The target is the S1 motif domain of polyribonucleotide nucleotidyltransferase from Ehrlichia chaffeensis: GKVFEGTVVEIMKFGAFVSFLGGKKGLVHISEIRNEHISSVGSVISLNDKVKVLVIGIDREHIQLSMR

The starting binder is an antibody Fv: VH: QVQLQQSGPRLVRPSQTLSLTCAISGDSISSSISIWNWIRQSPSRGLEWLGYTAIPNGVYNDYAVSVKSRITVNPDTSRNQFTLQLNSVTPEDTALYYCARALGPFAFKYWGQGTLVTVSS VL: QSALTQPASVSGSPGQSITISCTGTSSNAGYFDQVSWYQQHPDKAPKVLLYYVSERPSGVSSRFSGSKSGNTASLTISGLQAEDQADYHCSSKASPDTAVFGGGTKLTVL

The two are predicted to dock like this:
């Protein structure tokens, strides 16, 4: 439930992968990037962008993130 | 603890469809950051990435340009498995086929044991 | 065009360090922060050694290290051991949602 600063390390059509906390990785699904609908991830974020992310779920070692 | 177990025929005739299955244990195919891949290996072309499926709130796929017109990779959430379907095969499709799980990026950390598929008359 | 070029073979003696290169085209240059490396022994599936150029998964020896400069990534193996004799493959993205492998490098430990 905390907000972290991370770096965008991967962009896929379904979302962006963000590295935070010194190496943890999580996914920001395309629906969690903006409050409004976006047509592509790459239209609003780029590799190496510094972003703020909220942890919205952890499923074993899989971290779900939001930028909304 | 994640294991990928492959199944499917080892001999396919030219012009037919090659179909392989990769069963997942120790994790769910619906993992939000997992990317489920098919990769093949032959002496002439080495390792070739073929395509992926992922299911983070919907089904997503993409495929290598070299096979894009002939390939489908489908998830099956009810059986916790995913499949490769490669249409119109030729002897050039003879290869050792692997399924692989990538966590987040294309870091292929978990591999099946491989299935050697021969395409010949 | 998404080819990755590796030397076909390299060799070294026990205790030495060797480096294997992986060079992309200009079309791959934007993806060289995302190179991964795999070791493959005969009749075995590949095993990941490095990803994101230099990140090492737990259980992989610190003798394996990675770097990049421009569109060339490098795998360095220090303190060569007999069991390092294997094929080594690099991989990178070819587009946001697709990947490609290099041609592979056979390492012989003499």
């Amino acid at each position: 439930g905390k907000v972290f600063e991370g770096t965008v390390v991967e962009i896929m059509k379904f979302g962006a992968f963000v590295s935070f906390l010194g190496g943890k990785k999580g996914l920001v699904h395309i629906s969690e990037i903006r409050n409004e609908h976006i047509s592509s991830v790459g239209s609003v974020i780029s590799l190496n962008d510094k972003v703020k992310v909220l942890v919205i779920g952890i499923d074993r070692e899989h971290i779900q993130l939001s930028m909304r | 603890q994640v294991q990928l177990q492959q199944s499917g025929p080892r001999l396919v005739r030219p012009s037919q469809t090659l179909s392989l299955t990769c069963a997942i244990s120790g994790d769910s195919i619906s993992s939000s950051i997992s990317i489920w891949n098919w990769i093949r290996q032959s002496p002439s072309r080495g390792l070739e990435w073929l395509g992926y499926t992922a299911i983070p709130n919907g089904v997503y796929n993409d495929y290598a340009v070299s096979v894009k017109s002939r390939i489908t990779v489908n998830p099956d959430t009810s059986r916790n498995q995913f499949t490769l379907q490669l249409n119109s095969v030729t002897p050039e499709d003879t290869a050792l086929y692997y399924c692989a799980r990538a966590l987040g990026p294309f870091a292929f950390k978990y591999w099946g044991q491989g299935t050697l598929v021969t395409v010949s008359s | 065009q998404s080819a990755l070029t590796q030397p076909a073979s390299v060799s070294g003696s026990p205790g030495q360090s060797i480096t294997i290169s992986c060079t992309g085209t200009s079309s791959n240059a934007g993806y060289f922060d995302q190179v991964s490396w795999y070791q493959q022994h005969p009749d075995k599936a590949p095993k990941v050694l490095l990803y994101y150029v230099s990140e090492r998964p737990s259980g992989v020896s610190s003798r394996f290290s990675g770097s990049k400069s421009g569109n060339t990534a490098s795998l360095t193996i220090s303190g060569l051991q007999a069991e390092d004799q294997a094929d080594y493959h690099c991989s990178s993205k070819a587009s946001p949602d697709t990947a490609v492998f290099g041609g592979g490098t056979k390492l012989t430990v003499l």

The site spans a hydrophobic surface formed by target M12, F14, F17 and L27, with polar groups around it: E10, K13 and K25, a patch at H29 and E32, and the stretch from D59 to Q64. Binder residues are always labelled heavy-chain or light-chain and numbered sequentially along each chain; unlabelled residues are the target's. All structures and outcomes are computed, so prediction rather than experiment settles each comparison.

The first mutant combines heavy-chain P105G and light-chain G30S. The proline, in CDR-H3, rests against E10, while the CDR-L1 glycine grazes L47. Predicted affinity increases over the starting binder, making this the current lead. The new glycine hydrogen bonds to E10 through its backbone, plausibly using the amide hydrogen that proline lacks. The serine makes no lasting contact, though neither mutation is tested alone.

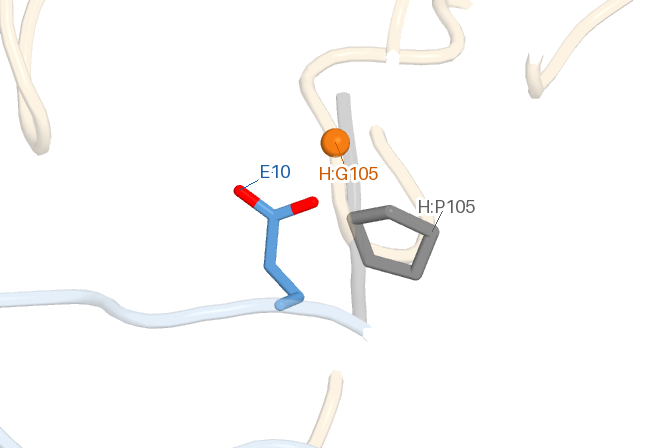
Heavy-chain P105G beside E10, with the old side chain gray, the new one orange and target residues blue. Dashes in these pictures mark polar contacts in a single prediction; the discussion ignores those that don't recur across predictions.

Heavy-chain I33V and N57K come next, with light-chain P96D and D97G. The isoleucine contacts F17 and H62, the asparagine H29 and the aspartate M12 and K13, while the proline brushes I11 and M12. This mutant scores below the lead. Although the lysine forms a salt bridge with E32, both CDR-L3 positions disengage, which may outweigh that gain.

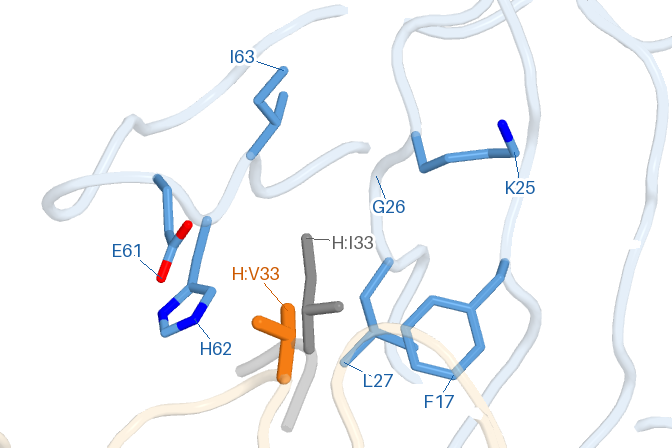
Heavy-chain I33V near F17, L27 and H62.

Another mutant joins heavy-chain Y60D and G105R to light-chain P96I and D97L. It replaces a CDR-H2 tyrosine touching K13, F14 and H29, the glycine bonded to E10, and the same CDR-L3 pair. The modelled interface deteriorates sharply. The antibody cannot be placed reliably, so no contacts are available to explain the loss.

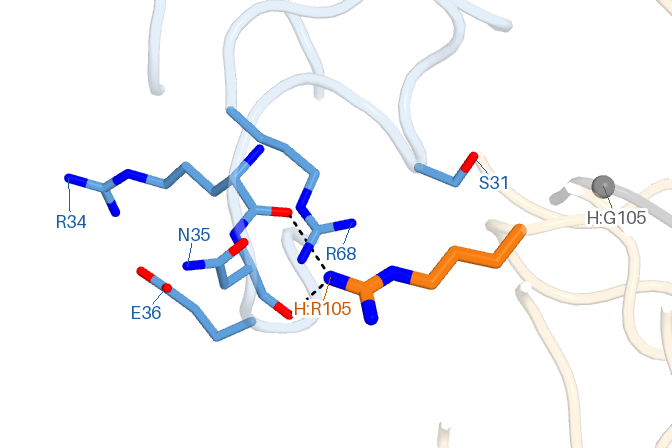
Heavy-chain G105R near S31, R34 and E36, with the old binder overlaid on the new pose.

Heavy-chain Y60W alone enlarges the ring that lies against K13 and F14 and hydrogen bonds to H29. Predicted affinity decreases. Tryptophan keeps the packing but not the hydrogen bond, a possible cause of the decline in this background.

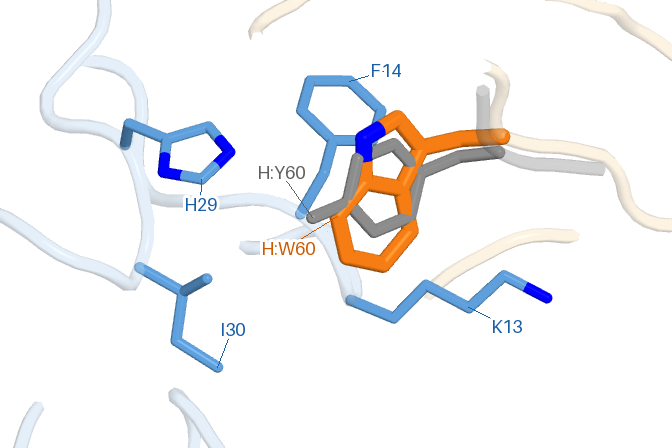
Heavy-chain Y60W among K13, F14, H29 and I30.

In CDR-H1, heavy-chain I33Y replaces the isoleucine beside F17 and H62. The mutant scores level with the lead and is not retained. Tyrosine hydrogen bonds to D59 and the backbone of H62 and I63, but heavy-chain D27 and S31 lose their bonds to H62, suggesting an even exchange.

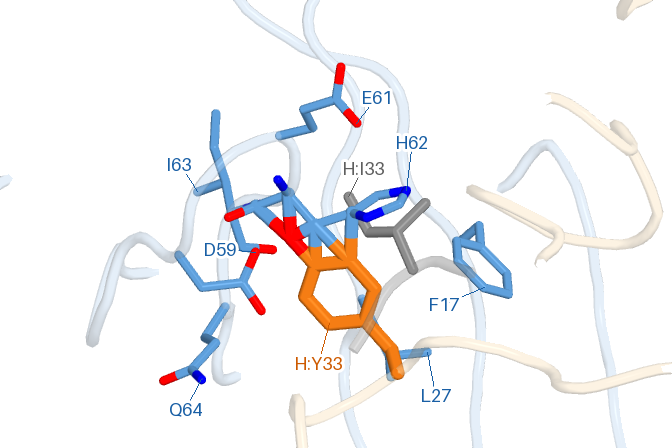
Heavy-chain I33Y near L27, D59, H62, I63 and Q64.

Heavy-chain P56V, N57K, Y60W and F106S are then combined. The proline meets F14, L27 and H29, the asparagine H29, the tyrosine K13, F14 and H29, and the phenylalanine M12. The mutant outperforms the lead in silico, and all four mutations carry forward. Valine preserves the proline's contacts, tryptophan covers K13 and F14, serine gives up M12, and lysine adds a hydrogen bond to S31 and a salt bridge to E32. The charge pair may help, but the lysine and tryptophan have each appeared in a losing mutant, so the gain seems to depend on the combination.

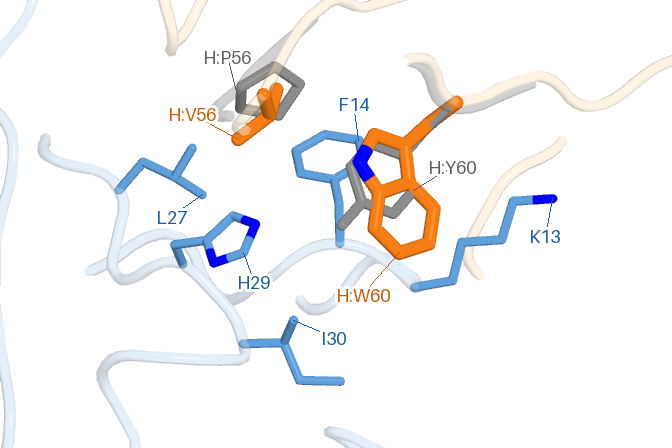
Heavy-chain P56V and Y60W with K13, F14, L27 and H29.

Heavy-chain G104P and light-chain K93T alter a glycine that skims E10 and F17 and a lysine paired with E10. Predicted affinity holds steady, and the lead stands. The salt bridge disappears while proline settles against K25, perhaps in compensation.

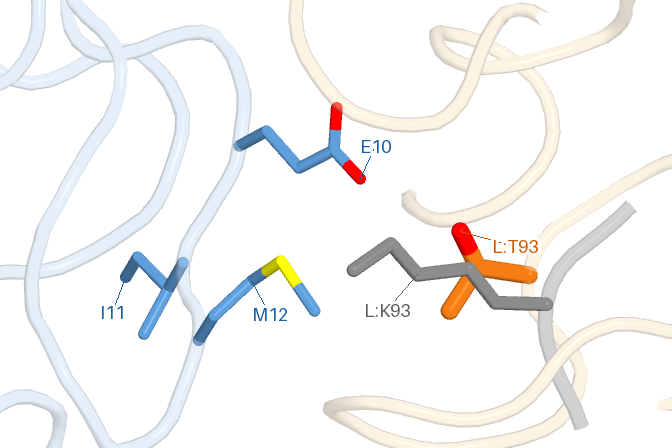
Light-chain K93T beside E10, I11 and M12.

Light-chain K93R changes the same partner of E10 on its own. The result is again comparable in silico, and the mutation is not adopted. Arginine keeps the salt bridge and reaches M12, apparently doing much the same job as lysine.

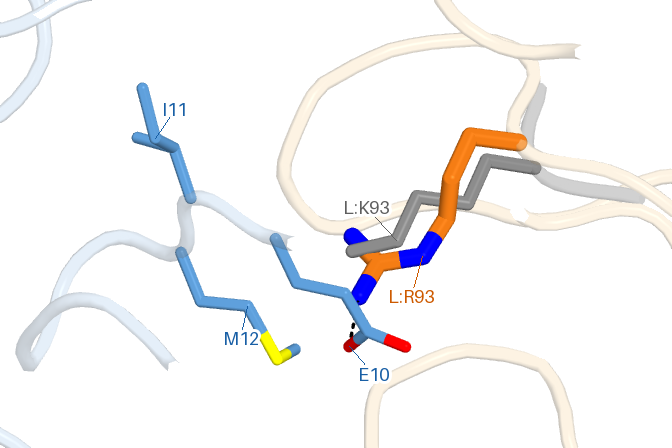
Light-chain K93R beside E10, I11 and M12.

The next mutant carries heavy-chain S32T, W60D, R101H and K109Y. In the lead, the serine bonds to Q64, the tryptophan covers K13 and F14, the arginine engages E61 and H62, and the lysine just reaches E61. It scores far below the lead, with no dependable binding geometry. Aspartate at heavy-chain position 60 again accompanies a collapse and probably suits the F14 ring poorly, though the other mutations may contribute.

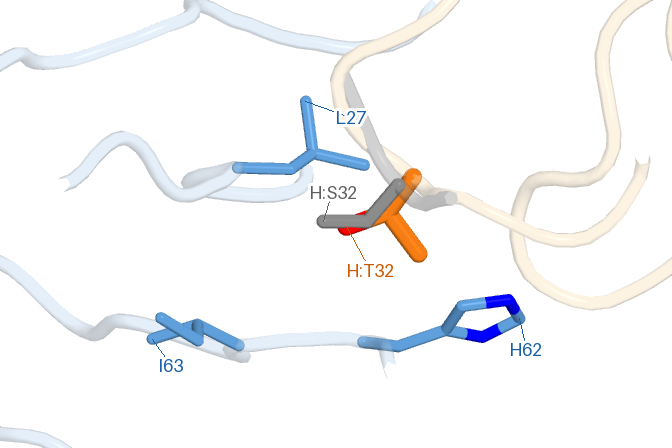
Heavy-chain S32T near L27, H62 and I63, with the old binder overlaid on the new pose.

Heavy-chain Y52V and R101H are paired with light-chain Y52K and D97F. The heavy-chain tyrosine lies on M12 and F14, and the arginine holds E61 and H62; the light-chain tyrosine meets V9, E10 and K25, and the aspartate M12 and K13. Predicted affinity decreases steeply. The docking becomes uncertain, and removing two interface rings is a plausible but unproven cause.

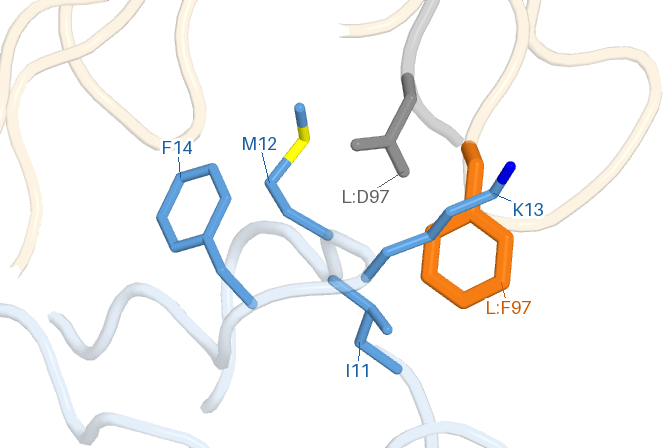
Light-chain D97F near I11, M12, K13 and F14.

Within CDR-H2, heavy-chain A54E and K57S replace an alanine at the edge of F14 and the lysine contacting H29, S31 and E32. The mutant underperforms in silico. Serine cannot pair with E32, and glutamate brings a charge against hydrophobic F14; either could account for the loss.

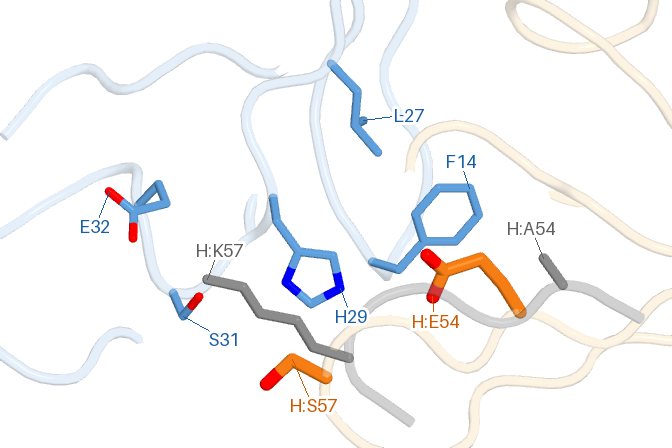
Heavy-chain K57S and A54E with F14, H29, S31 and E32.

Heavy-chain G104L adds a side chain where glycine only skirts E10 and F17. The modelled interface improves slightly, and this becomes the current lead. Leucine nestles against F17 and K25, probably filling spare space, while heavy-chain S106 gains hydrogen bonds to E10.

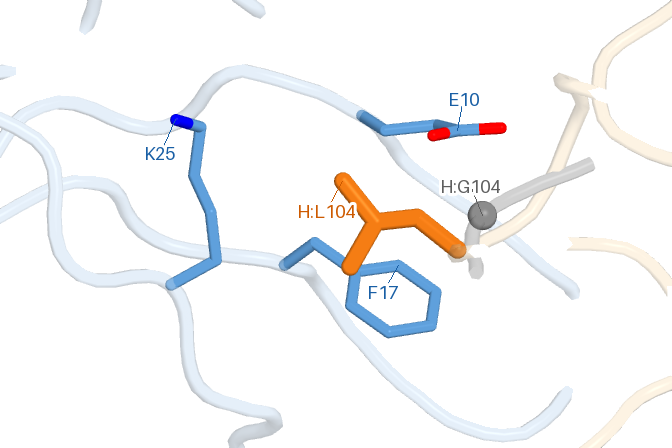
Heavy-chain G104L among E10, F17 and K25.

Heavy-chain S32D, K57Q and W60S follow, with light-chain Y52D. The serine lightly contacts D59 and H62, and the lysine holds H29 and E32; the tryptophan spans K13, F14 and I30, and the tyrosine V9, E10 and K25. The mutant underperforms badly in silico. New polar contacts form with Q64, S31 and K25, but they appear not to repay the lost aromatic packing and E32 salt bridge.

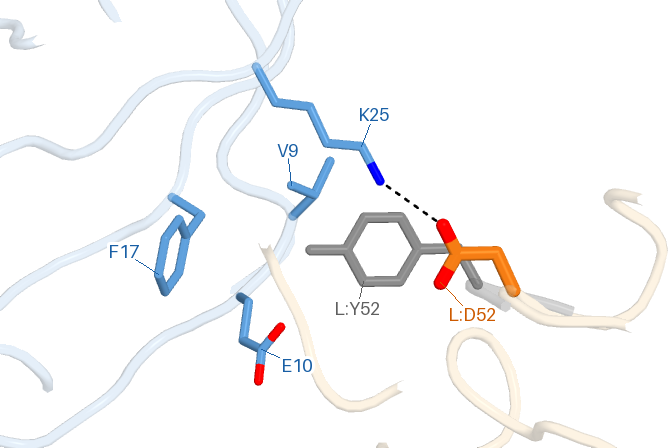
Light-chain Y52D near V9, E10, F17 and K25.

Heavy-chain W60Y and S106K accompany light-chain Y52H and E55W, changing the same two rings, the serine bonded to E10 and a glutamate paired with K25. Predicted affinity decreases. The restored tyrosine misses I30, lysine and histidine fail to hydrogen bond to E10, and the new tryptophan meets V9 and K25 without a salt bridge. These polar losses offer a likely explanation.

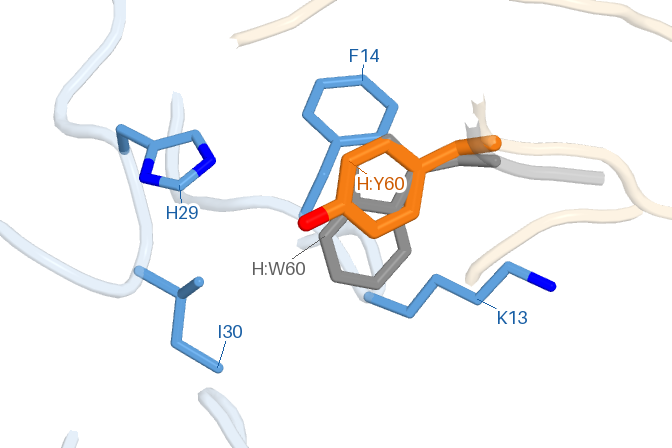
Heavy-chain W60Y among K13, F14, H29 and I30.

Heavy-chain I33Y returns with light-chain Q34S, replacing the isoleucine on F17, L27 and H62 and a glutamine against E10. The mutant scores about the same as the lead and is set aside. Tyrosine trades F17 for Q64, serine loses touch with E10, and the E32 salt bridge lapses. New bonds from heavy-chain S32 to D59 and H62 may offset these losses.

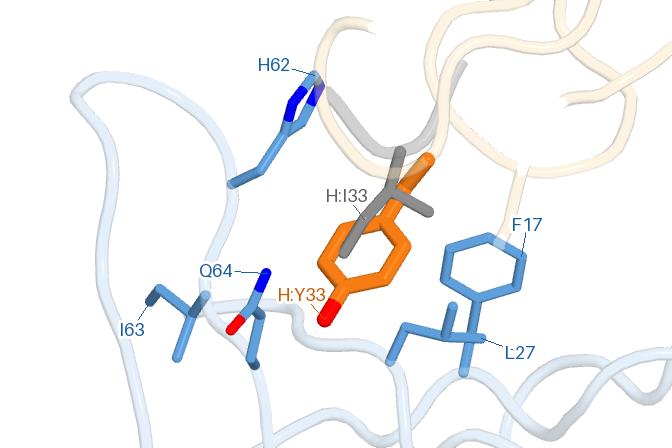
Heavy-chain I33Y near F17, L27, H62 and Q64.

The best design carries heavy-chain P56V, N57K, Y60W, G104L, P105G and F106S with light-chain G30S. It scores far above the starting binder, and its interface is predicted with moderate confidence.

Its sequence is: VH: QVQLQQSGPRLVRPSQTLSLTCAISGDSISSSISIWNWIRQSPSRGLEWLGYTAIVKGVWNDYAVSVKSRITVNPDTSRNQFTLQLNSVTPEDTALYYCARALLGSAFKYWGQGTLVTVSS VL: QSALTQPASVSGSPGQSITISCTGTSSNASYFDQVSWYQQHPDKAPKVLLYYVSERPSGVSSRFSGSKSGNTASLTISGLQAEDQADYHCSSKASPDTAVFGGGTKLTVL

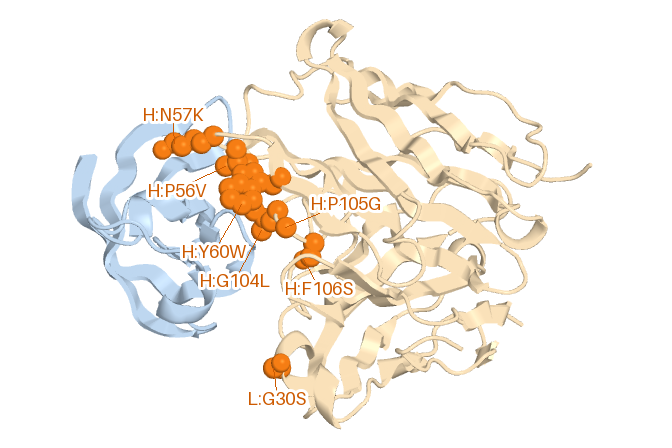
The final complex, with the target pale blue, the binder pale orange and the mutated side chains as orange spheres.

Against this target, the predictions favor aromatic side chains at heavy-chain positions 52 and 60, over M12, K13 and F14, and tyrosine at light-chain position 52, against V9, E10 and K25. Tryptophan is not shown to be inherently better than tyrosine at heavy-chain position 60. In CDR-H3, they modestly favor heavy-chain L104 against F17 and K25, followed by heavy-chain G105 and S106, small residues that hydrogen bond to E10. Around this core, the favored design pairs heavy-chain K57 with E32 and light-chain E55 with K25, and keeps light-chain D97 on the K13 backbone.

Heavy-chain position 33 accepts isoleucine or tyrosine, and light-chain position 93 lysine or arginine. The predictions disfavor shrinking the interface rings, placing acids against F14, and putting long basic side chains at heavy-chain positions 105 and 106, although these cautions all rest on mutants with several mutations.